The target is a helix-turn-helix domain from Bacillota. Its binding site here is a largely helical surface, with some loop residues, that mixes polar, charged and hydrophobic side chains.

Target sequence: MNINILKTLMEKENISMYRLSKLSGIENKSIWNIVNNKRKDPQISTVVKIAKALDLTNDEFAELCGYRKDD

The binder is a nanobody, numbered sequentially rather than by an antibody scheme.

Starting sequence: QVQLVESGGGLVQAGGSLRLSCAASGITVSTYNMGWYRQAPGKERELVAGIDTDPGFLYYADSVKGRFTISRDNAKNTVYLQMNSLKPEDTAVYYCAADRLSASSLDYWGQGTQVTVSS

Backbone model:
Amino acid sequence: MNINILKTLMEKENISMYRLSKLSGIENKSIWNIVNNKRKDPQISTVVKIAKALDLTNDEFAELCGYRKDD
Amino acid sequence: QVQLVESGGGLVQAGGSLRLSCAASGITVSTYNMGWYRQAPGKERELVAGIDTDPGFLYYADSVKGRFTISRDNAKNTVYLQMNSLKPEDTAVYYCAADRLSASSLDYWGQGTQVTVSS
């Protein structure tokens, strides 16, 4: 998961780590570890919870995951 | 110009207490996610404690939970780390860091303060 993309999407929607934790149901410690550890790869189920909490489009989800077919 | 200046480190006996301070200038600490990191010799830097822009949303590493307390004084633009029941394994350089959840913002780091806990 691309942390810079995650931060951009959170800023776009004005969503704090607190709000993300509440919307996603992900525990506070996990949110802190994800946002402050730019090199960790969370589980796919965690990434999906974040994407749903941010109401991402399919294109935004692909960017968050670093997936582009033409790469 | 952004500066984060840590103070309050030093030599302390095991079981003792220290309070670290991170005085900020050039930013408003209440608009940043503020964190204390530590790095022991030969180890990776680790997040020890954090405080969100919402002050009720806190983080503590398992190794310090119940012993360390992060707090923020917005009037003094300062973040604190109260360290109680110190252990030799807490020996490290402690860094204050500021992170704004924005891809356009840079992370800011202090120069660090040494904490040494002797038995």

Every structure and every effect on binding below is a computed prediction, not a measurement. Mutations are always in the binder, and each candidate is built on and compared with the incumbent, the best design so far.

## Candidate 1

Q: The starting design has no reliable pose, so G50 in CDR2 and S102 in CDR3 have no known partners. Is predicted binding worse or better with G50L/S102A?

A: Worse. The pose stays uncertain, leaving no contacts to explain why.

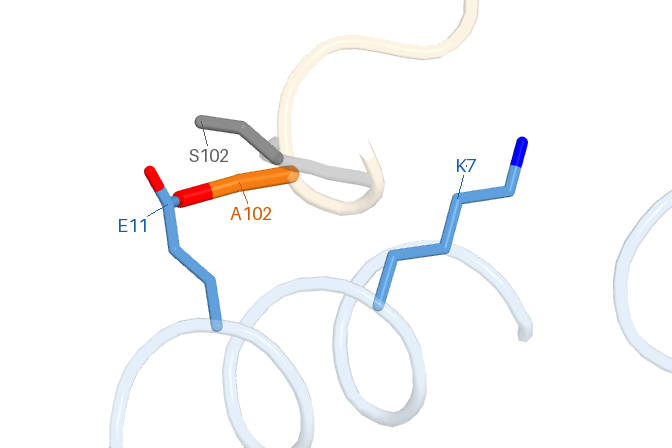
S102A near target K7 and E11, with the old side chain gray, the new one orange and target residues blue. Only one of the repeated predictions is pictured each time, with dashes for its possible hydrogen bonds; the text follows the consensus of the predictions, so the two can differ.

## Candidate 2

Q: L101W/S102T enlarges two CDR3 residues whose contacts are unknown. Quick check on the prediction: gain, loss, or wash?

A: A wash. The extra bulk yields no dependable pose, and the incumbent stays.

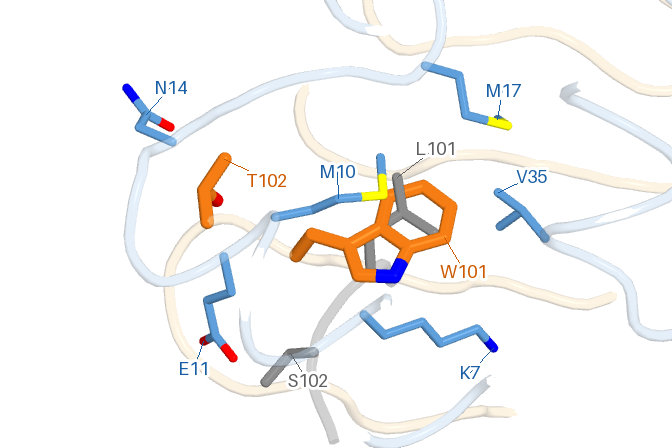
L101W/S102T near target K7, M10, M17 and V35.

## Candidate 3

Q: F57T/L58I puts beta-branched side chains at two CDR2 positions with no established partners. Would that be a predicted step backward?

A: Yes, modelled binding worsens, again without a settled pose. Losing the aromatic ring may matter, but the mutations cannot be separated.

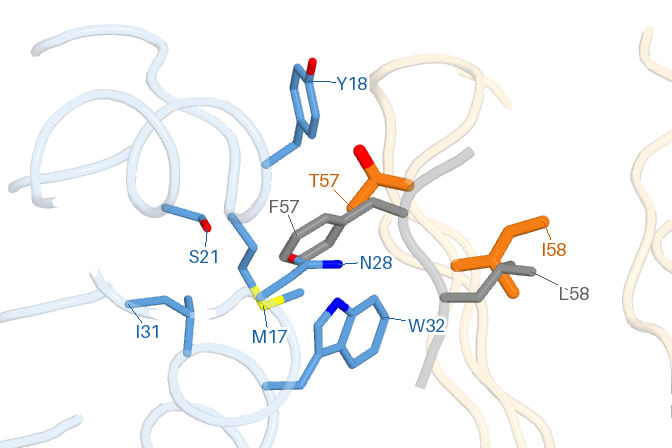
F57T/L58I near target M17, Y18, N28 and W32.

## Candidate 4

Q: F57P replaces that same unplaced phenylalanine with proline. Would dropping it from the panel mean missing a better predicted binder?

A: No, predicted binding declines, and the pose remains unresolved. Proline offers less surface and constrains the backbone, either of which could hurt.

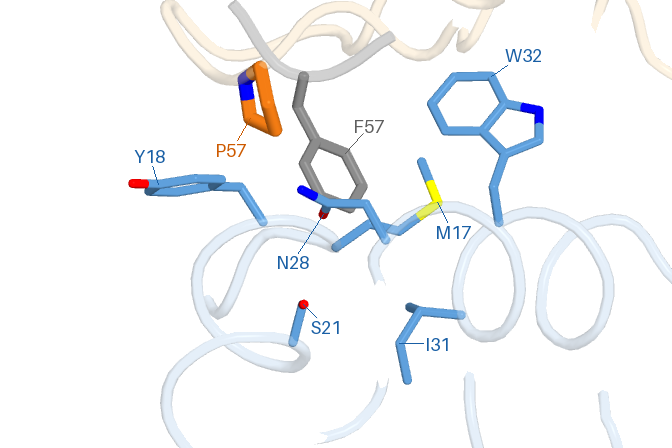
F57P near target M17, Y18, N28 and W32.

## Candidate 5

Q: L101E/D107T adds one negative charge to CDR3 and removes another, both at positions without assigned contacts. Is predicted complex formation favoured or disfavoured?

A: Disfavoured. With no trustworthy pose, neither mutation can be singled out.

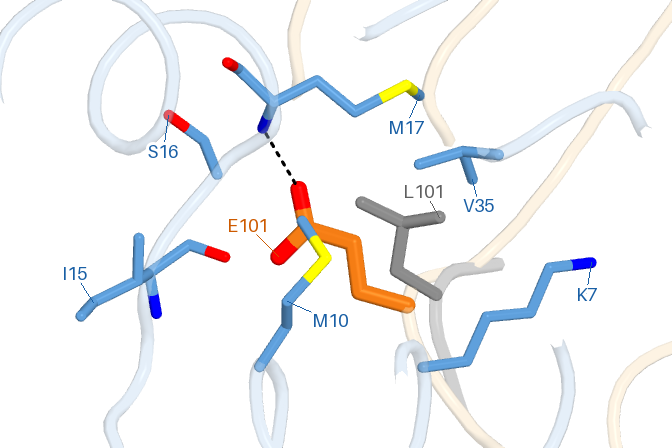
L101E near target K7, M10 and V35.

## Candidate 6

Q: Y59 in CDR2 has no identifiable partner. Is computed binding worse or better with the smaller ring of Y59H?

A: Worse. Histidine leaves the binder's placement in doubt, so the cause is unclear.

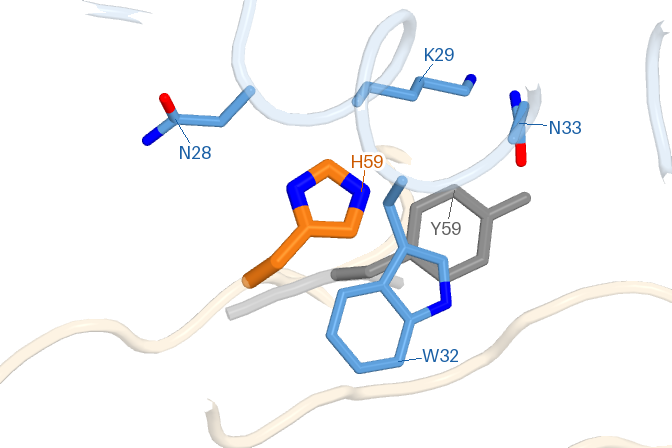
Y59H near target N28, K29, W32 and N33.

## Candidate 7

Q: Y59R/S102A adds a positive charge to CDR2 and removes a CDR3 hydroxyl, with the original contacts unknown. Is that a predicted gain, loss, or wash?

A: A loss, and no firm pose emerges to explain it.

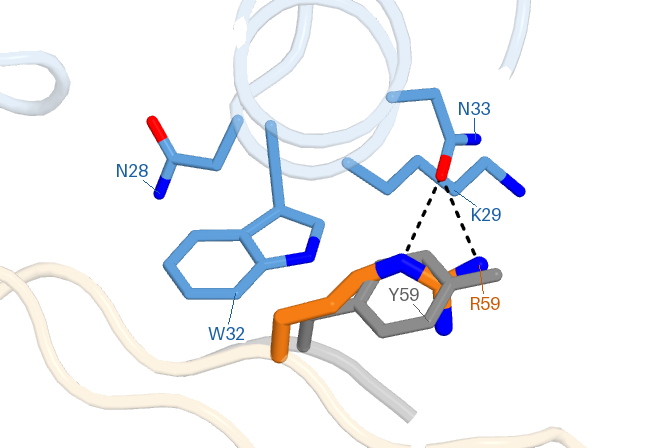
Y59R near target N28, K29, W32 and N33.

## Candidate 8

Q: N33W/F57I adds a ring to CDR1 and takes one from CDR2, where neither old residue has reliable contacts. Would it set predicted binding back?

A: Yes, it worsens, with the pose still uncertain. Every non-aromatic replacement for binder F57 so far has accompanied a decline, though only proline was tried alone.

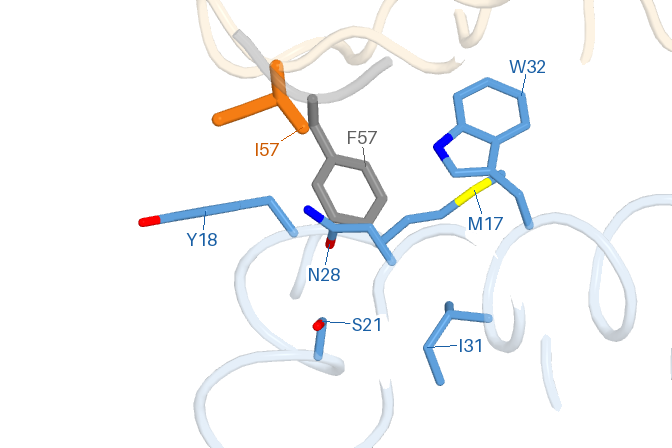
F57I near target M17, Y18, N28 and W32.

## Candidate 9

Q: F57W/Y59V enlarges one CDR2 aromatic and swaps another for a small aliphatic residue, both still without known partners. Would skipping it mean missing a better predicted binder?

A: Yes, it is predicted to bind far better and becomes the incumbent. A confident pose appears, with binder W57 against target M17, Y18, N28 and W32, and binder V59 against target N28, K29 and W32. The broad indole and compact valine plausibly fit together around the target's tryptophan, although this comparison cannot divide the credit.

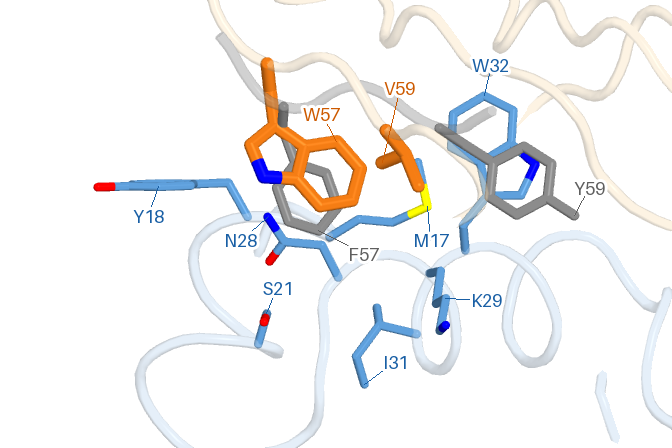
F57W/Y59V near target M17, Y18, N28, K29 and W32.

## Candidate 10

Q: Binder W57 rests on target M17, Y18, N28 and W32. Does W57Y favour or disfavour the modelled complex?

A: It disfavours it. Tyrosine keeps those partners and even adds a hydrogen bond to the backbone of target N28. The larger indole probably covers this patch better, and the new bond does not appear to compensate.

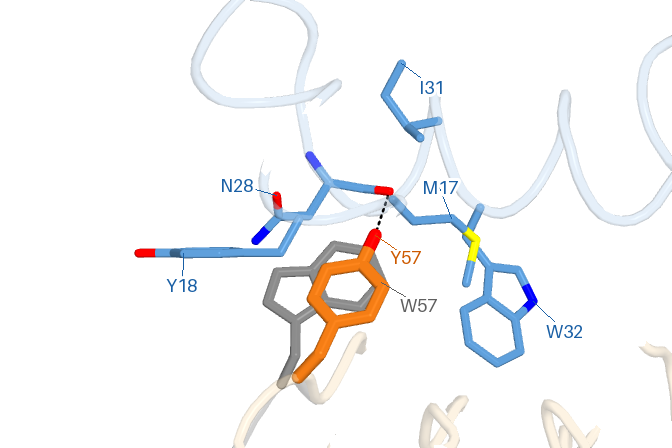
W57Y near target M17, Y18, N28 and W32.

## Candidate 11

Q: In CDR2, G50 grazes target W32 and D52 lies against target M17. Is predicted binding worse or better with G50I/D52T?

A: Far worse, and the pose becomes unreliable. Isoleucine may crowd target W32, but the change at binder position 52 could also be responsible.

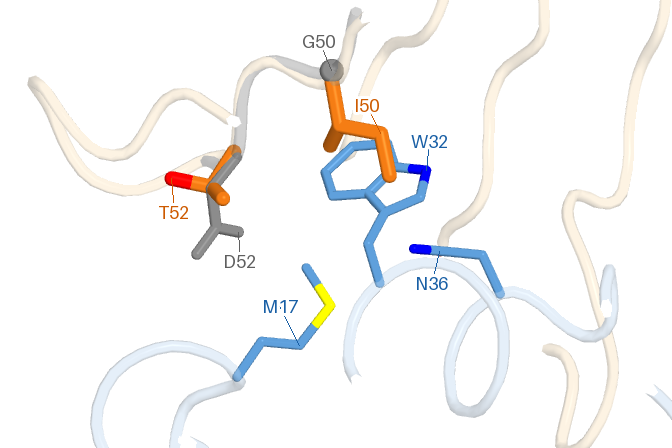
G50I/D52T laid onto the incumbent's pose, near target M17, W32 and N36.

## Candidate 12

Q: G35 in CDR1 makes only glancing contact with target W32. Is G35I a computed gain, loss, or wash?

A: A large loss, with no credible pose left. Glycine probably leaves room for the target's tryptophan, so a faint contact need not mean there is space to fill.

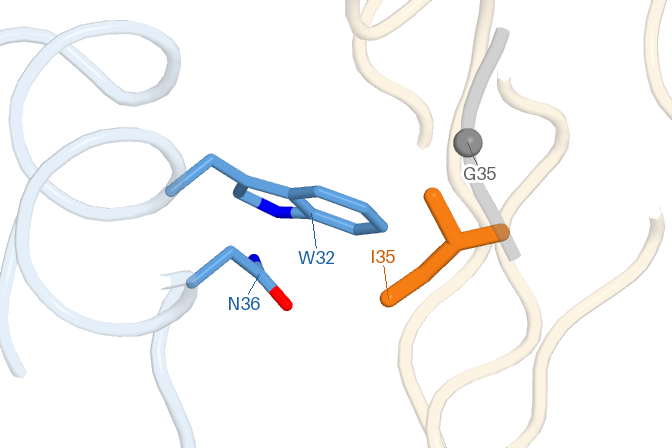
G35I near target W32 and N36.

## Candidate 13

Q: In CDR3, R100 makes a backbone hydrogen bond with target K7, while L101 just brushes target K7 and V35. Would R100A/L101M be a predicted step backward?

A: No, a predicted step forward, and it becomes the incumbent. Binder A100 keeps the backbone bond and M101 nestles against target M10 and V35, though binder D107 loses its salt bridge to target K38. Flexible methionine may reach this hydrophobic patch better, and removing arginine may ease repulsion near target K7. Neither mutation is tested alone.

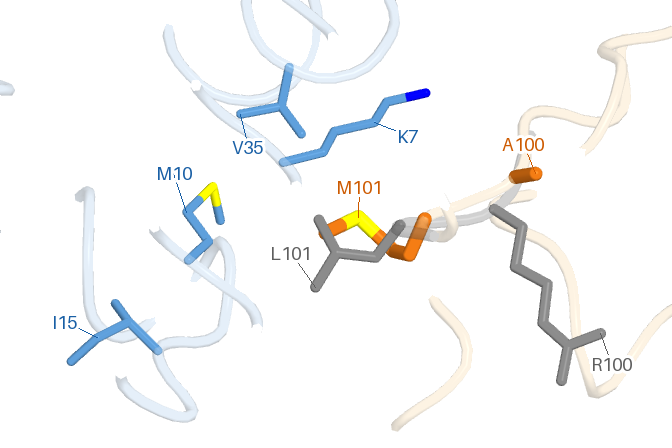
R100A/L101M near target K7, M10 and V35.

## Candidate 14

Q: M34 in CDR1 skims target W32, and binder M101 sits on target M10 and V35. Would leaving out M34V/M101E mean overlooking a better predicted binder?

A: No, predicted binding falls sharply and the pose is no longer dependable. Charged glutamate likely suits that hydrophobic patch poorly, consistent with candidate 5. Both carry a second mutation, however, and M34V could disturb the nanobody's core.

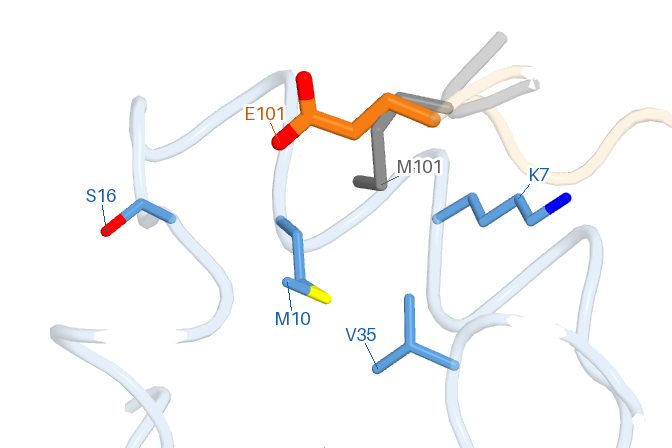
M101E laid onto the incumbent's pose, near target K7, M10 and V35.

## Candidate 15

Q: Binder G50 lightly touches target W32, and binder A100 has its backbone bond with target K7. Is predicted complex formation favoured or disfavoured by G50A/A100L?

A: Strongly disfavoured, with no settled pose. Leucine, isoleucine and now alanine at binder position 50 all accompany losses, suggesting that even a methyl group crowds target W32. None is isolated, so A100L may also contribute.

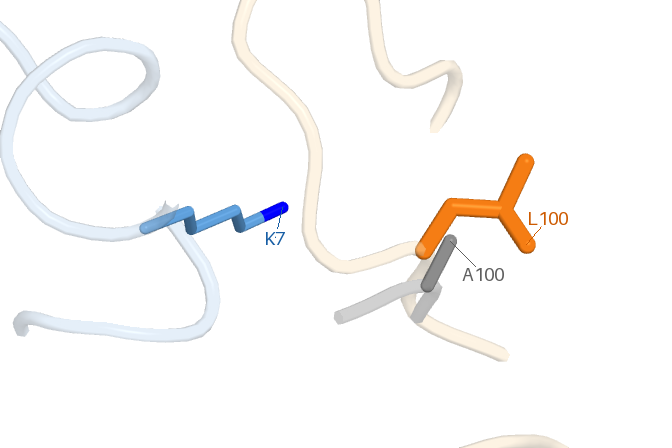
A100L laid onto the incumbent's pose, near target K7.

## Candidate 16

Q: D107 in CDR3 now only grazes target K7. Is modelled binding worse or better with D107T?

A: Better, giving a new incumbent. Binder T107 hydrogen-bonds to target K38, apparently replacing a charge that had lost its partner with a useful hydroxyl. The same mutation was part of a loss in candidate 5, so its companion or the surrounding design probably matters.

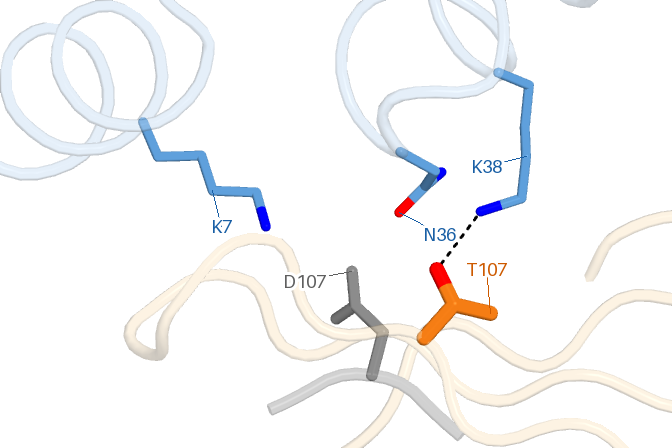
D107T near target K7, N36 and K38.

## Candidate 17

Q: Binder V59 fits against target N28, K29 and W32, while S105 in CDR3 has slight contact with target K7. Is V59Y/S105N a predicted gain, loss, or wash?

A: A large loss. Binder Y59 keeps only target K29, and binder N105 meets target N4. In the framework, L47 loses contact with target N33, and D62 loses both its salt bridge to target K29 and its like-charge proximity to target E27. The bulky tyrosine may shift the binder, which would fit the poor showing of histidine and arginine here, though S105N could share the blame.

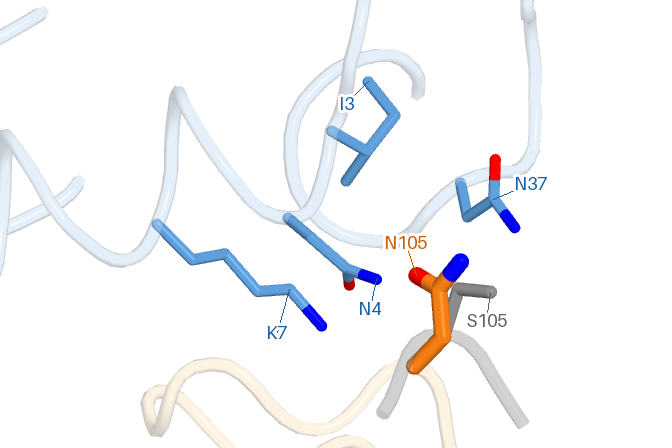
S105N near target I3, N4, K7 and N37.

## What the target favours

The best design is candidate 16, carrying F57W/Y59V/R100A/L101M/D107T. It has a confident modelled interface and is predicted to bind far better than the start.

Final sequence: QVQLVESGGGLVQAGGSLRLSCAASGITVSTYNMGWYRQAPGKERELVAGIDTDPGWLVYADSVKGRFTISRDNAKNTVYLQMNSLKPEDTAVYYCAADAMSASSLTYWGQGTQVTVSS

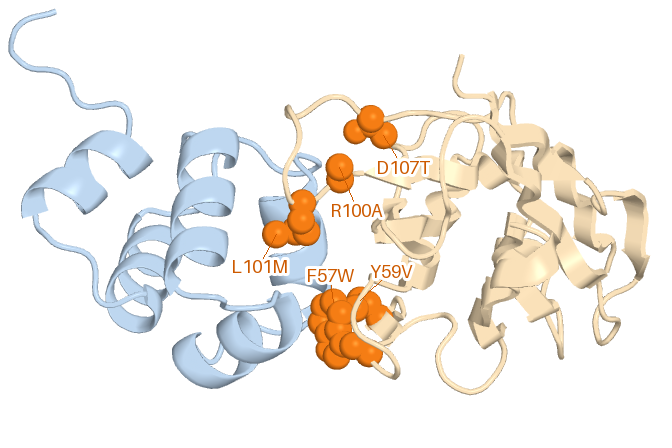
The final complex, with the target pale blue, the binder pale orange and side chains that differ from the start as orange spheres.

The predictions favour an interface built around target W32. They prefer tryptophan at binder position 57, extending to target M17 and Y18, with compact valine at 59 and glycine left at 35 and probably 50. Binder N33, Y37 and L47 also meet target W32, and binder N33 hydrogen-bonds to target N36.

In CDR3, they favour alanine at 100, keeping the backbone bond with target K7, paired with hydrophobic methionine at 101 against target M10 and V35. Threonine at 107 supplies a hydrogen bond to target K38. Binder D99 and D62 form salt bridges with target K38 and K29, respectively, although neither is tested by mutation.

The predictions argue against smaller residues at binder position 57 and added bulk at 35. Less certainly, because the evidence comes mostly from paired mutations, they also discourage any side chain at 50, large residues at 59 and negative charge at 101.